Q: The target is the protein component of ribonuclease P from Parvularcula: MALARLRRRSDFLALRHGKRASRRAFLLQALPNGTDEVRIGFTVTKKLGNAVMRNRIKRRLRAAAAAVFPEHAAPGHDYNLLARPHAATLSFPALLDDLRSALVEAGGSIPPR

The starting nanobody, numbered sequentially along its chain, is: QVQLQESGGGLVQAGGSLRLSCAASERTSSIVAIGWFRQAPGREREFLAQIGWKSGVTYYAESVKDRTTISRDNAKNTVYLEMNNLNADDTGIYFCAARVRSSDGFTIRFAYWGQGTQVTVSS

Here is the predicted structure of the unmutated complex.
């Protein structure tokens, strides 16, 4: 079963012009997509390590996204998590906190009172 | 599966307010967010607001954020939409919808919808 994700190069290029929030483990990019669906992409470049390391980073970012986006993602937005080196090593609770705060900064979500 | 029931619609005077309820039942443990939408005659369905089921994090459509509040009552499995300063353009059918946990976690949509409640704004 394939995960839904950004596939087209044009969609990734458009995200460069969207809102963004930088954290130790990732850069979050966010852009409205003209639909009512949410799409989530992950970018892990070869600079971050060999295939084993890149797969570890992808798994950690996907797990964080699965925990946070369902409640925090705005409808009709594309999101991309561009991995940074701390993605392999940052504690998972800190990764989740960073993603929540990044969605406030770039994603427009409002924390509860 | 998840069942949603809207209430609180009806006739409202221009300049007035609406307060709608969305009661959730059946498999509510699978719900991750509730959203409110509306559909005016001849127009496409429009997103208004959403709230995270456990977190309480909110998000509002830019066009209505200045006059709209979404909230939840934890004890009643109920989400509310309040909108102030109504005008004729706010007339339409208002729906609540649920986003549920999916096996892949990455294509996130509102999968379950209430039947809708009519709101009519008169001058």

A: Nothing here has been measured; the structures and all effects on binding are computed.

Q: In the binder's CDR2, Gly56 only grazes target Ile110 and Pro112. Is the target predicted to be bound less tightly after Gly56 to Arg?

A: No, about equally tightly, so the starting design remains the running best. The arginine lies against target Pro112, but a flexible side chain resting near the end of the target chain probably adds little.

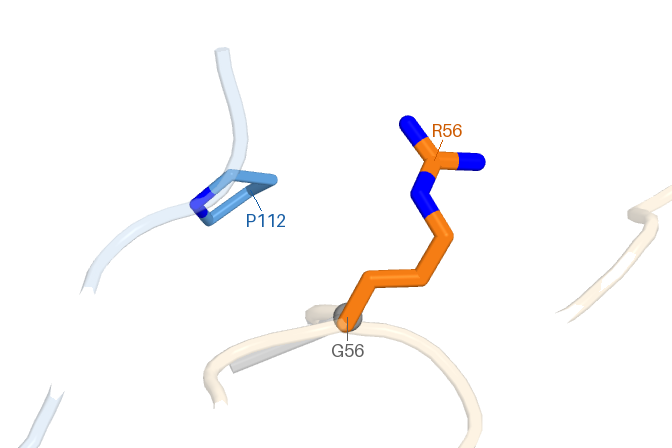
Binder Gly56 to Arg beside target Pro112, with the old side chain gray, the new one orange and target residues blue. Each close-up shows one of several predicted models, with close polar atoms joined by dashes; the text counts only contacts that most of the models share.

Q: Next door, binder Val57 rests against target His72 and Ser109. Would Val57 to Gly make the binder better?

A: Probably not; it looks worse and is dropped. Glycine merely skims target Ser109 through Pro112, and binder Tyr60 loses its contact with target Ile110. The valine likely fills space here and steadies the neighboring backbone.

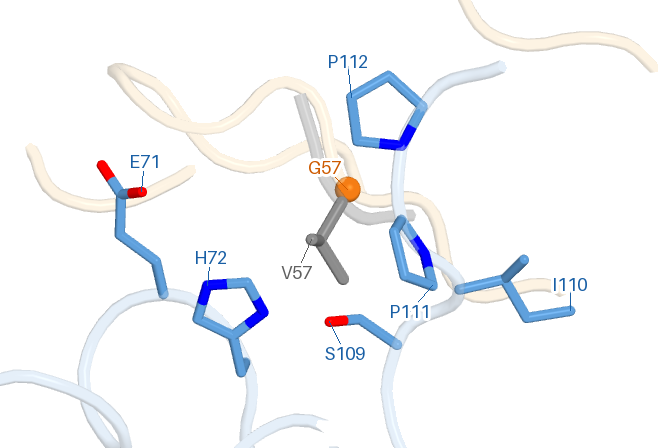
Binder Val57 to Gly, with target Glu71, His72 and Ser109 through Pro112.

Q: In CDR3, binder Phe106 sits against target Leu3 and Arg62, while binder Thr107 has no consistent contact. Predicted gain, loss or no change from Phe106 to Leu together with Thr107 to Tyr?

A: A large loss, and neither is kept. The variant has no reliable modelled placement on the target. Removing one aromatic ring or adding the other could be responsible, but the pair cannot be separated.

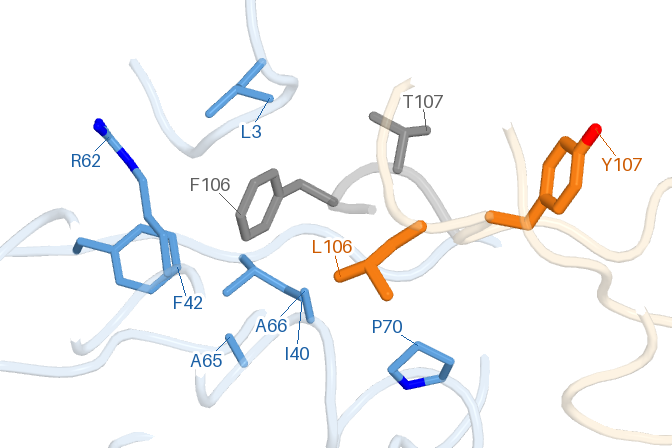
Binder Phe106 to Leu and Thr107 to Tyr, laid onto the earlier pose, near target Leu3, Ile40, Phe42 and Arg62.

Q: Binder Ser55, in CDR2, hydrogen-bonds to target Glu71 through both backbone and side chain. Should we expect looser binding after Ser55 to His?

A: Yes, looser, so serine stays. Histidine keeps the backbone bond and leans on target Glu71, and the backbone of binder Gly56 now bonds to that glutamate too. The side-chain bond is gone, however, and a ring may fit this turn poorly.

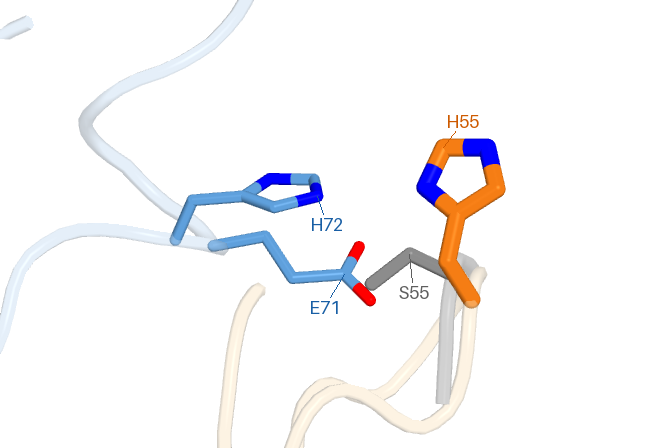
Binder Ser55 to His, with target Glu71 and His72.

Q: Would Ser55 to Asn, at that same contact with target Glu71, improve the binder?

A: Probably not; it looks far worse and is discarded. No convincing complex is predicted. Asparagine can donate hydrogen bonds, so polarity alone seems insufficient. Its shape may not suit the turn, though why it fares worse than the larger histidine is unclear.

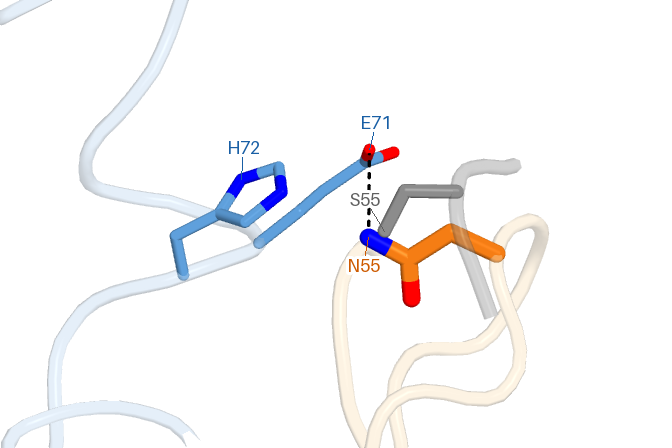
Binder Ser55 to Asn, with target Glu71 and His72.

Q: Binder Gln50, at the start of CDR2, hydrogen-bonds to the backbone of target Ala73. Computed gain, loss or no change from Gln50 to Tyr?

A: No real change, so glutamine stays. Tyrosine bonds to the backbone of target His72, Ala73 and Ala74 and lies along Ala73 through Pro75, while binder Tyr59 reaches target His77. Either residue can apparently serve this loop, and the extra contacts bring no evident benefit.

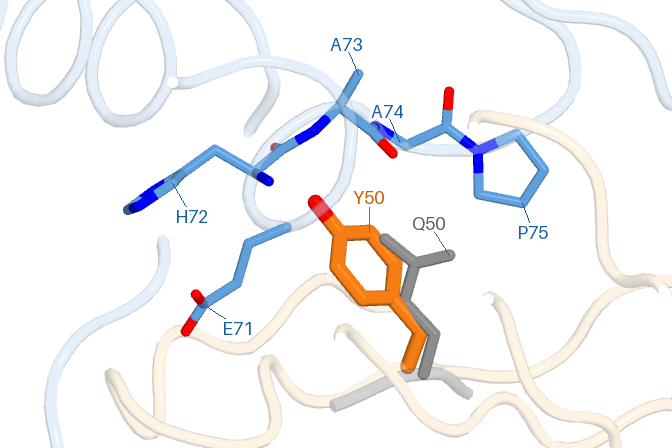
Binder Gln50 to Tyr, with target Glu71 through Pro75.

Q: Binder Asp104, in CDR3, just brushes target Ala2. Is binding predicted to weaken after Asp104 to Val?

A: No, it is about as tight, and the running best stands. Valine meets target Met1, binder Thr58 adds a bond to the backbone of target Ile110, and binder Tyr59 touches target Gly107. The target's N-terminus may be too mobile to offer much grip.

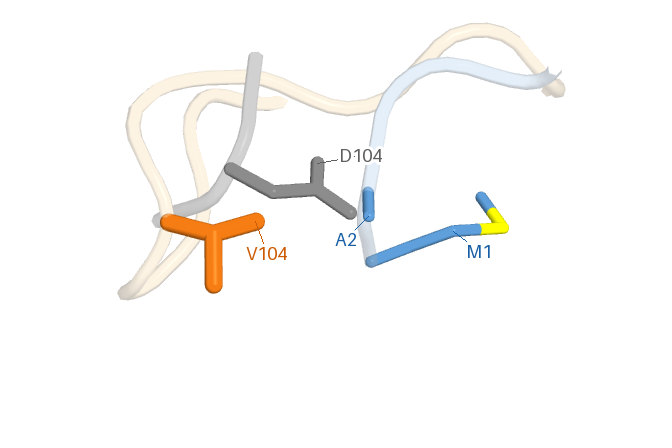
Binder Asp104 to Val, with the old binder laid onto the new pose, beside target Met1 and Ala2.

Q: In CDR2, binder Gly52 hardly reaches target Glu71, and binder Val57 contacts target His72 and Ser109. Would Gly52 to Asn with Val57 to Phe make a better binder?

A: Probably not; it looks far worse, and both are dropped. The prediction settles on no dependable arrangement. Both replacements add bulk near the same target loop, so crowding is plausible, but neither can be blamed individually.

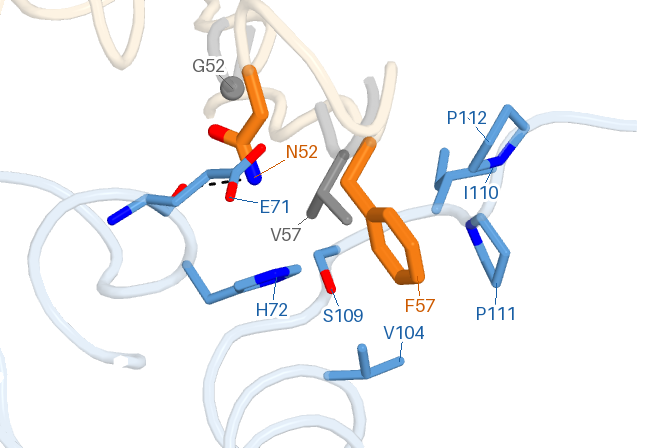
Binder Gly52 to Asn and Val57 to Phe, with target Glu71, His72 and Ser109 through Pro112.

Q: Predicted gain, loss or no change from Gly52 to Ser alone, where the binder's glycine only grazes target Glu71?

A: A loss, so it is not adopted. Serine presses against target Glu71 and bonds to its backbone, but binder Val57 loses contact with target His72. In this setting, even a small side chain may nudge the loop out of place.

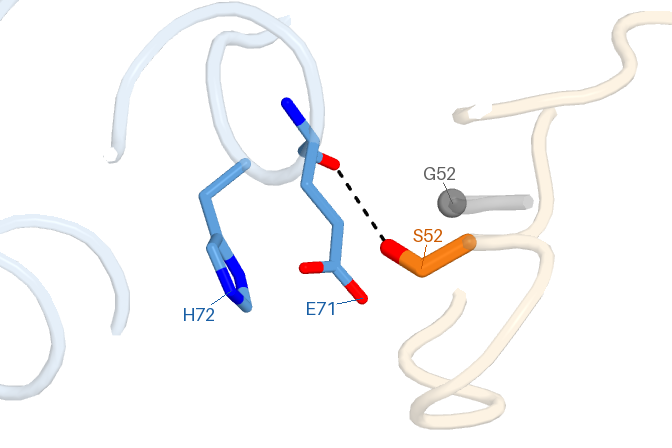
Binder Gly52 to Ser, with target Glu71 and His72.

Q: Binder Tyr59, in CDR2, lies against target Ala74 and Gly108. Is the target expected to be held less tightly after Tyr59 to Glu?

A: Yes, much less tightly, and tyrosine stays. The variant cannot be placed with confidence. Alanine and glycine offer a surface suited to a flat ring, with little to compensate a partly buried negative charge, which may explain the loss.

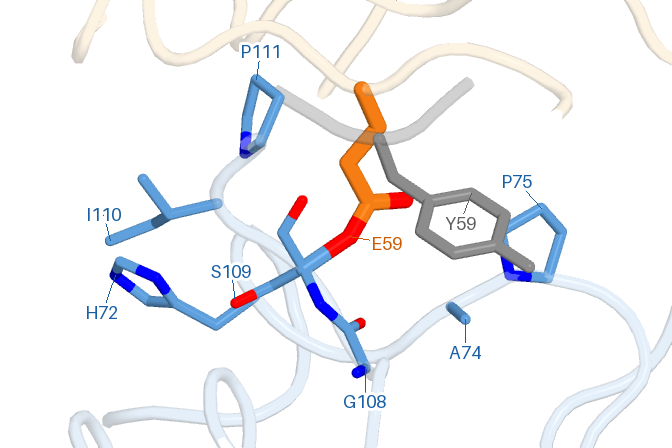
Binder Tyr59 to Glu, with target Ala74, Pro75 and Gly108 among the surrounding residues.

Q: Would Val57 to Ile improve on the binder valine's fit against target His72 and Ser109?

A: Probably not; it looks unchanged, so valine stays. Isoleucine touches the same residues. Given the result with glycine, a branched hydrophobic side chain seems useful here, while the extra carbon adds nothing apparent.

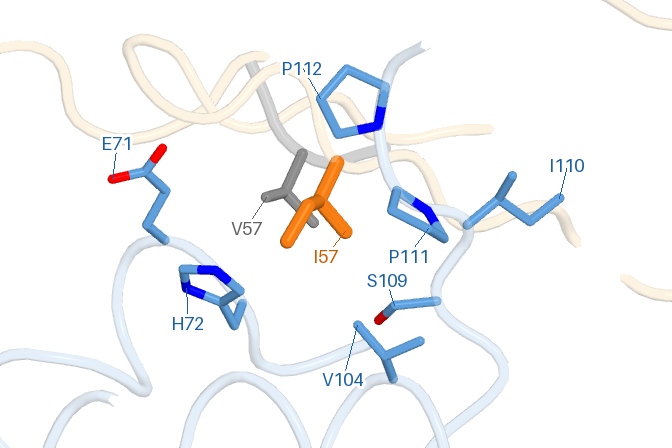
Binder Val57 to Ile, with target Glu71, His72 and Ser109 through Pro112.

Q: Back at the binder tyrosine over target Ala74 and Gly108, is a gain, loss or no change computed for Tyr59 to Phe?

A: Essentially no change, and it is not carried forward. Phenylalanine keeps those contacts and also meets target His77 and Gly107. Together with the glutamate result, this suggests that the ring matters and the hydroxyl is dispensable.

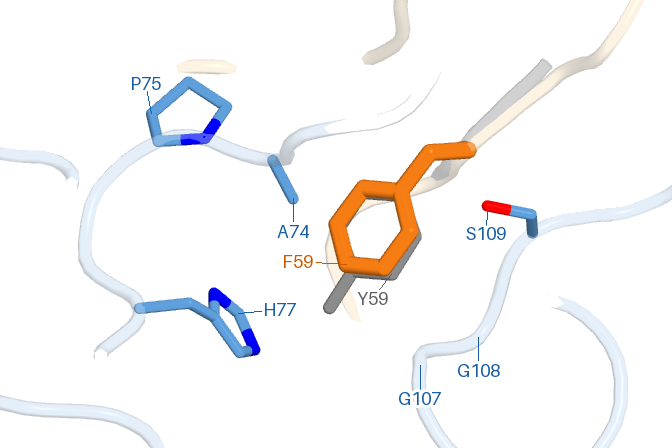
Binder Tyr59 to Phe, with target Ala74, Pro75, His77 and Gly107 through Ser109.

Q: Binder Thr58, in CDR2, forms a hydrogen bond with target Ile110, backbone to backbone. Is binding predicted to be less tight after Thr58 to Pro?

A: Yes, less tight, so threonine stays. The bond disappears, and proline only brushes target Ser109. Proline has no backbone NH and restricts the chain's shape, either of which could spoil pairing with the target's tail.

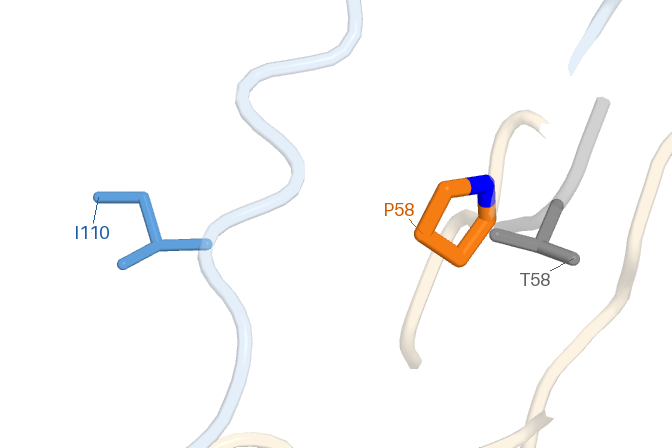
Binder Thr58 to Pro, with target Ile110.

Q: In CDR1, binder Val32 rests on target Pro70. Would Val32 to His make the binder better?

A: Probably, yes, and this variant becomes the running best. Histidine rests on the same proline. Flat rings often stack well against proline, which could be the reason, although no new contact accounts for the improvement.

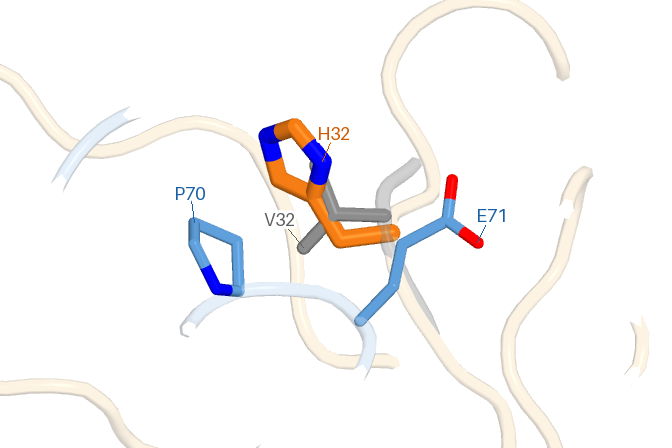
Binder Val32 to His, with target Pro70 and Glu71.

Q: With His32 in place, binder Ile108 in CDR3 contacts target Val38, Phe69 and Pro70. Predicted gain, loss or no change from Ile108 to Tyr?

A: A gain, making this the running best. Tyrosine nestles against target Val38, Ile40 and Pro70, and its backbone bonds to that of Val38. Binder Phe106 also gains a backbone bond with the backbone of target Ile40. The larger ring seems to fill this hydrophobic patch while letting CDR3 pair with the edge of the target's strand.

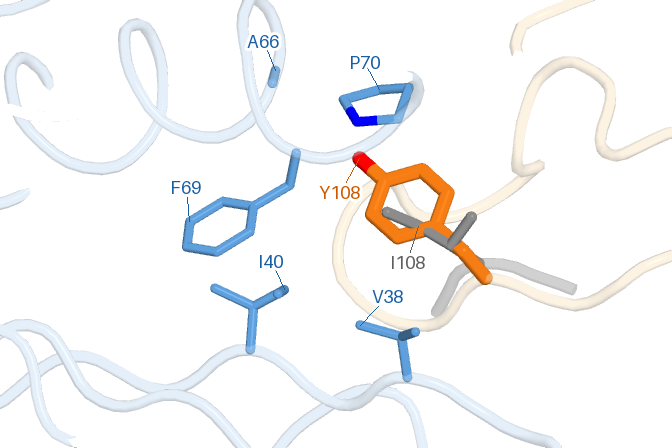
Binder Ile108 to Tyr, with target Val38, Ile40, Ala66, Phe69 and Pro70.

Q: Binder Gly52 still barely reaches target Glu71, while binder Ser55 bonds to it through backbone and side chain. Should we expect weaker binding after Gly52 to Ser with Ser55 to Gly?

A: No, stronger, and both join His32 and Tyr108 in the running best. Binder Ser52 sits against target Glu71 and hydrogen-bonds to it, while Gly55 keeps the backbone bond. Binder Lys54 loses its own backbone bond there, but binder Val57 gains contact with target Glu71 and Pro111, and framework Phe37 meets target Asp36.

Removing the side chain at 55 may make room for a hydroxyl at 52. Ser52 alone was unfavorable, but in an earlier background, and Gly55 was not tried alone, so the credit belongs to the pair.

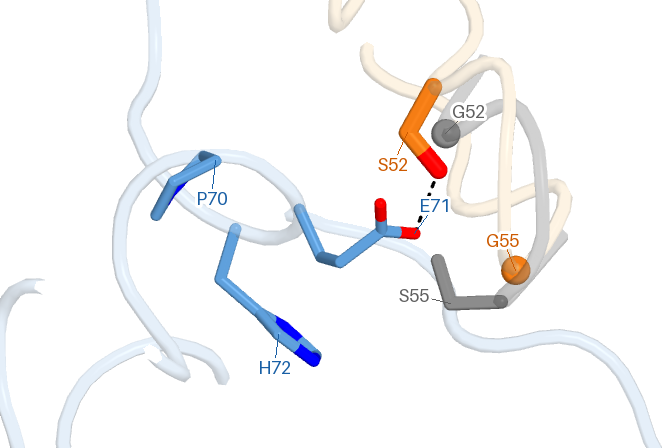
Binder Gly52 to Ser and Ser55 to Gly, with target Pro70, Glu71 and His72.

Q: Binder Thr107 now lightly touches target Arg5, Glu37, Val38 and Arg39. Would Thr107 to Phe make the binder better?

A: Probably not; it looks far worse and is dropped. No trustworthy complex emerges. A bulky ring among these mostly charged residues may disrupt the strand pairing on either side. The earlier variant carrying Tyr107 fits that reading, though it also changed Phe106.

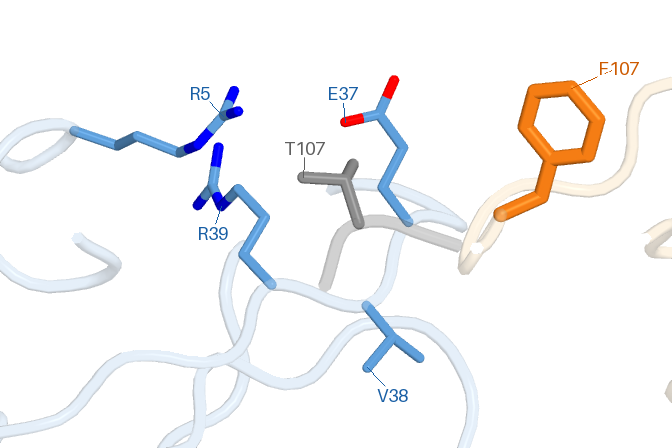
Binder Thr107 to Phe, laid onto the earlier pose, with target Arg5, Glu37, Val38 and Arg39.

Q: Binder Asp104 now makes only glancing contact with target Arg62. Computed gain, loss or no change from Asp104 to Leu?

A: A large loss, so aspartate stays. The binder's position becomes uncertain, which so faint a contact does not explain. Valine was tolerated in the starting design, so losing the charge is not always harmful; leucine's shape or the changed background may matter.

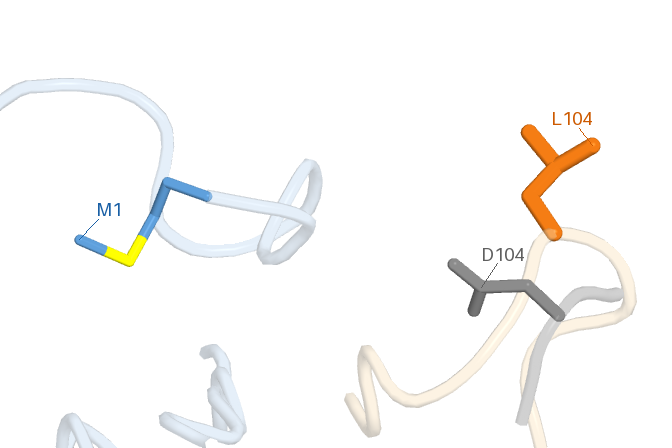
Binder Asp104 to Leu, with target Met1.

Q: Binder Gly55 bonds to target Glu71 through its backbone. Is the target predicted to be bound less tightly after Gly55 to Ala?

A: No, about equally tightly, and glycine stays. Alanine keeps the bond and touches target Glu71. Binder Lys54 regains its bond to Glu71, binder Ser52 bonds to that residue's backbone, and binder Gln50 meets target Pro75. Meanwhile, binder Val57 leaves target Glu71 and Pro111, and binder Tyr60 leaves target Ile110. These shifts may cancel, and a methyl group apparently fits.

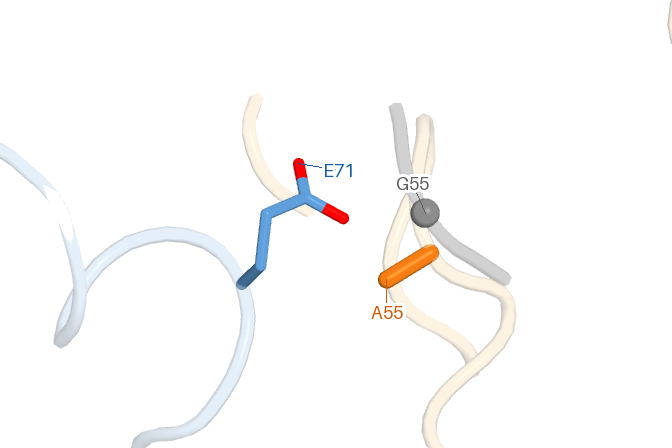
Binder Gly55 to Ala, with target Glu71.

Q: Which design is best overall?

A: The one combining Val32 to His, Gly52 to Ser, Ser55 to Gly and Ile108 to Tyr. It is predicted to bind far better than the start, with a confidently modelled interface.

Its sequence is: QVQLQESGGGLVQAGGSLRLSCAASERTSSIHAIGWFRQAPGREREFLAQISWKGGVTYYAESVKDRTTISRDNAKNTVYLEMNNLNADDTGIYFCAARVRSSDGFTYRFAYWGQGTQVTVSS

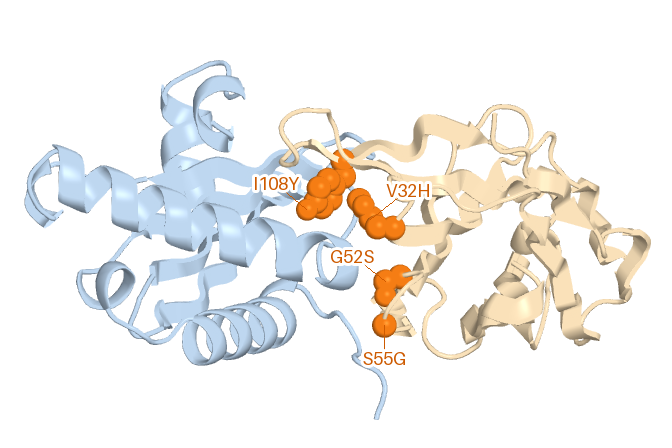
The final complex, with the target pale blue, the binder pale orange and the side chains that differ from the start as orange spheres.

Q: What does this target want from a binder?

A: Around target Val38, Ile40 and Pro70, the predictions favor aromatic side chains and backbone pairing. Binder His32 covers Pro70, while Tyr108 and Phe106 pair with the strand, Phe106 also contacting target Phe42, Arg62, Ala65 and Ala66.

Along target Pro70 to Ala73, they favor well-placed hydrogen bonds. Binder Ser52, paired with glycine or alanine at 55, engages Glu71. Binder Gln50, for which tyrosine can substitute, bonds to the target backbone, as does Arg99, which was never varied.

Where that loop meets the target's tail, they favor valine or isoleucine at binder position 57, a backbone able to bond with target Ile110 at 58, and an aromatic ring at 59.

They disfavor histidine or asparagine at binder position 55, serine at both 52 and 55, glycine at 57, proline at 58, glutamate at 59, a bulky ring at 107 and, in the improved design, leucine at 104. Extra contacts alone, including those with the target's chain ends, often bring no predicted gain.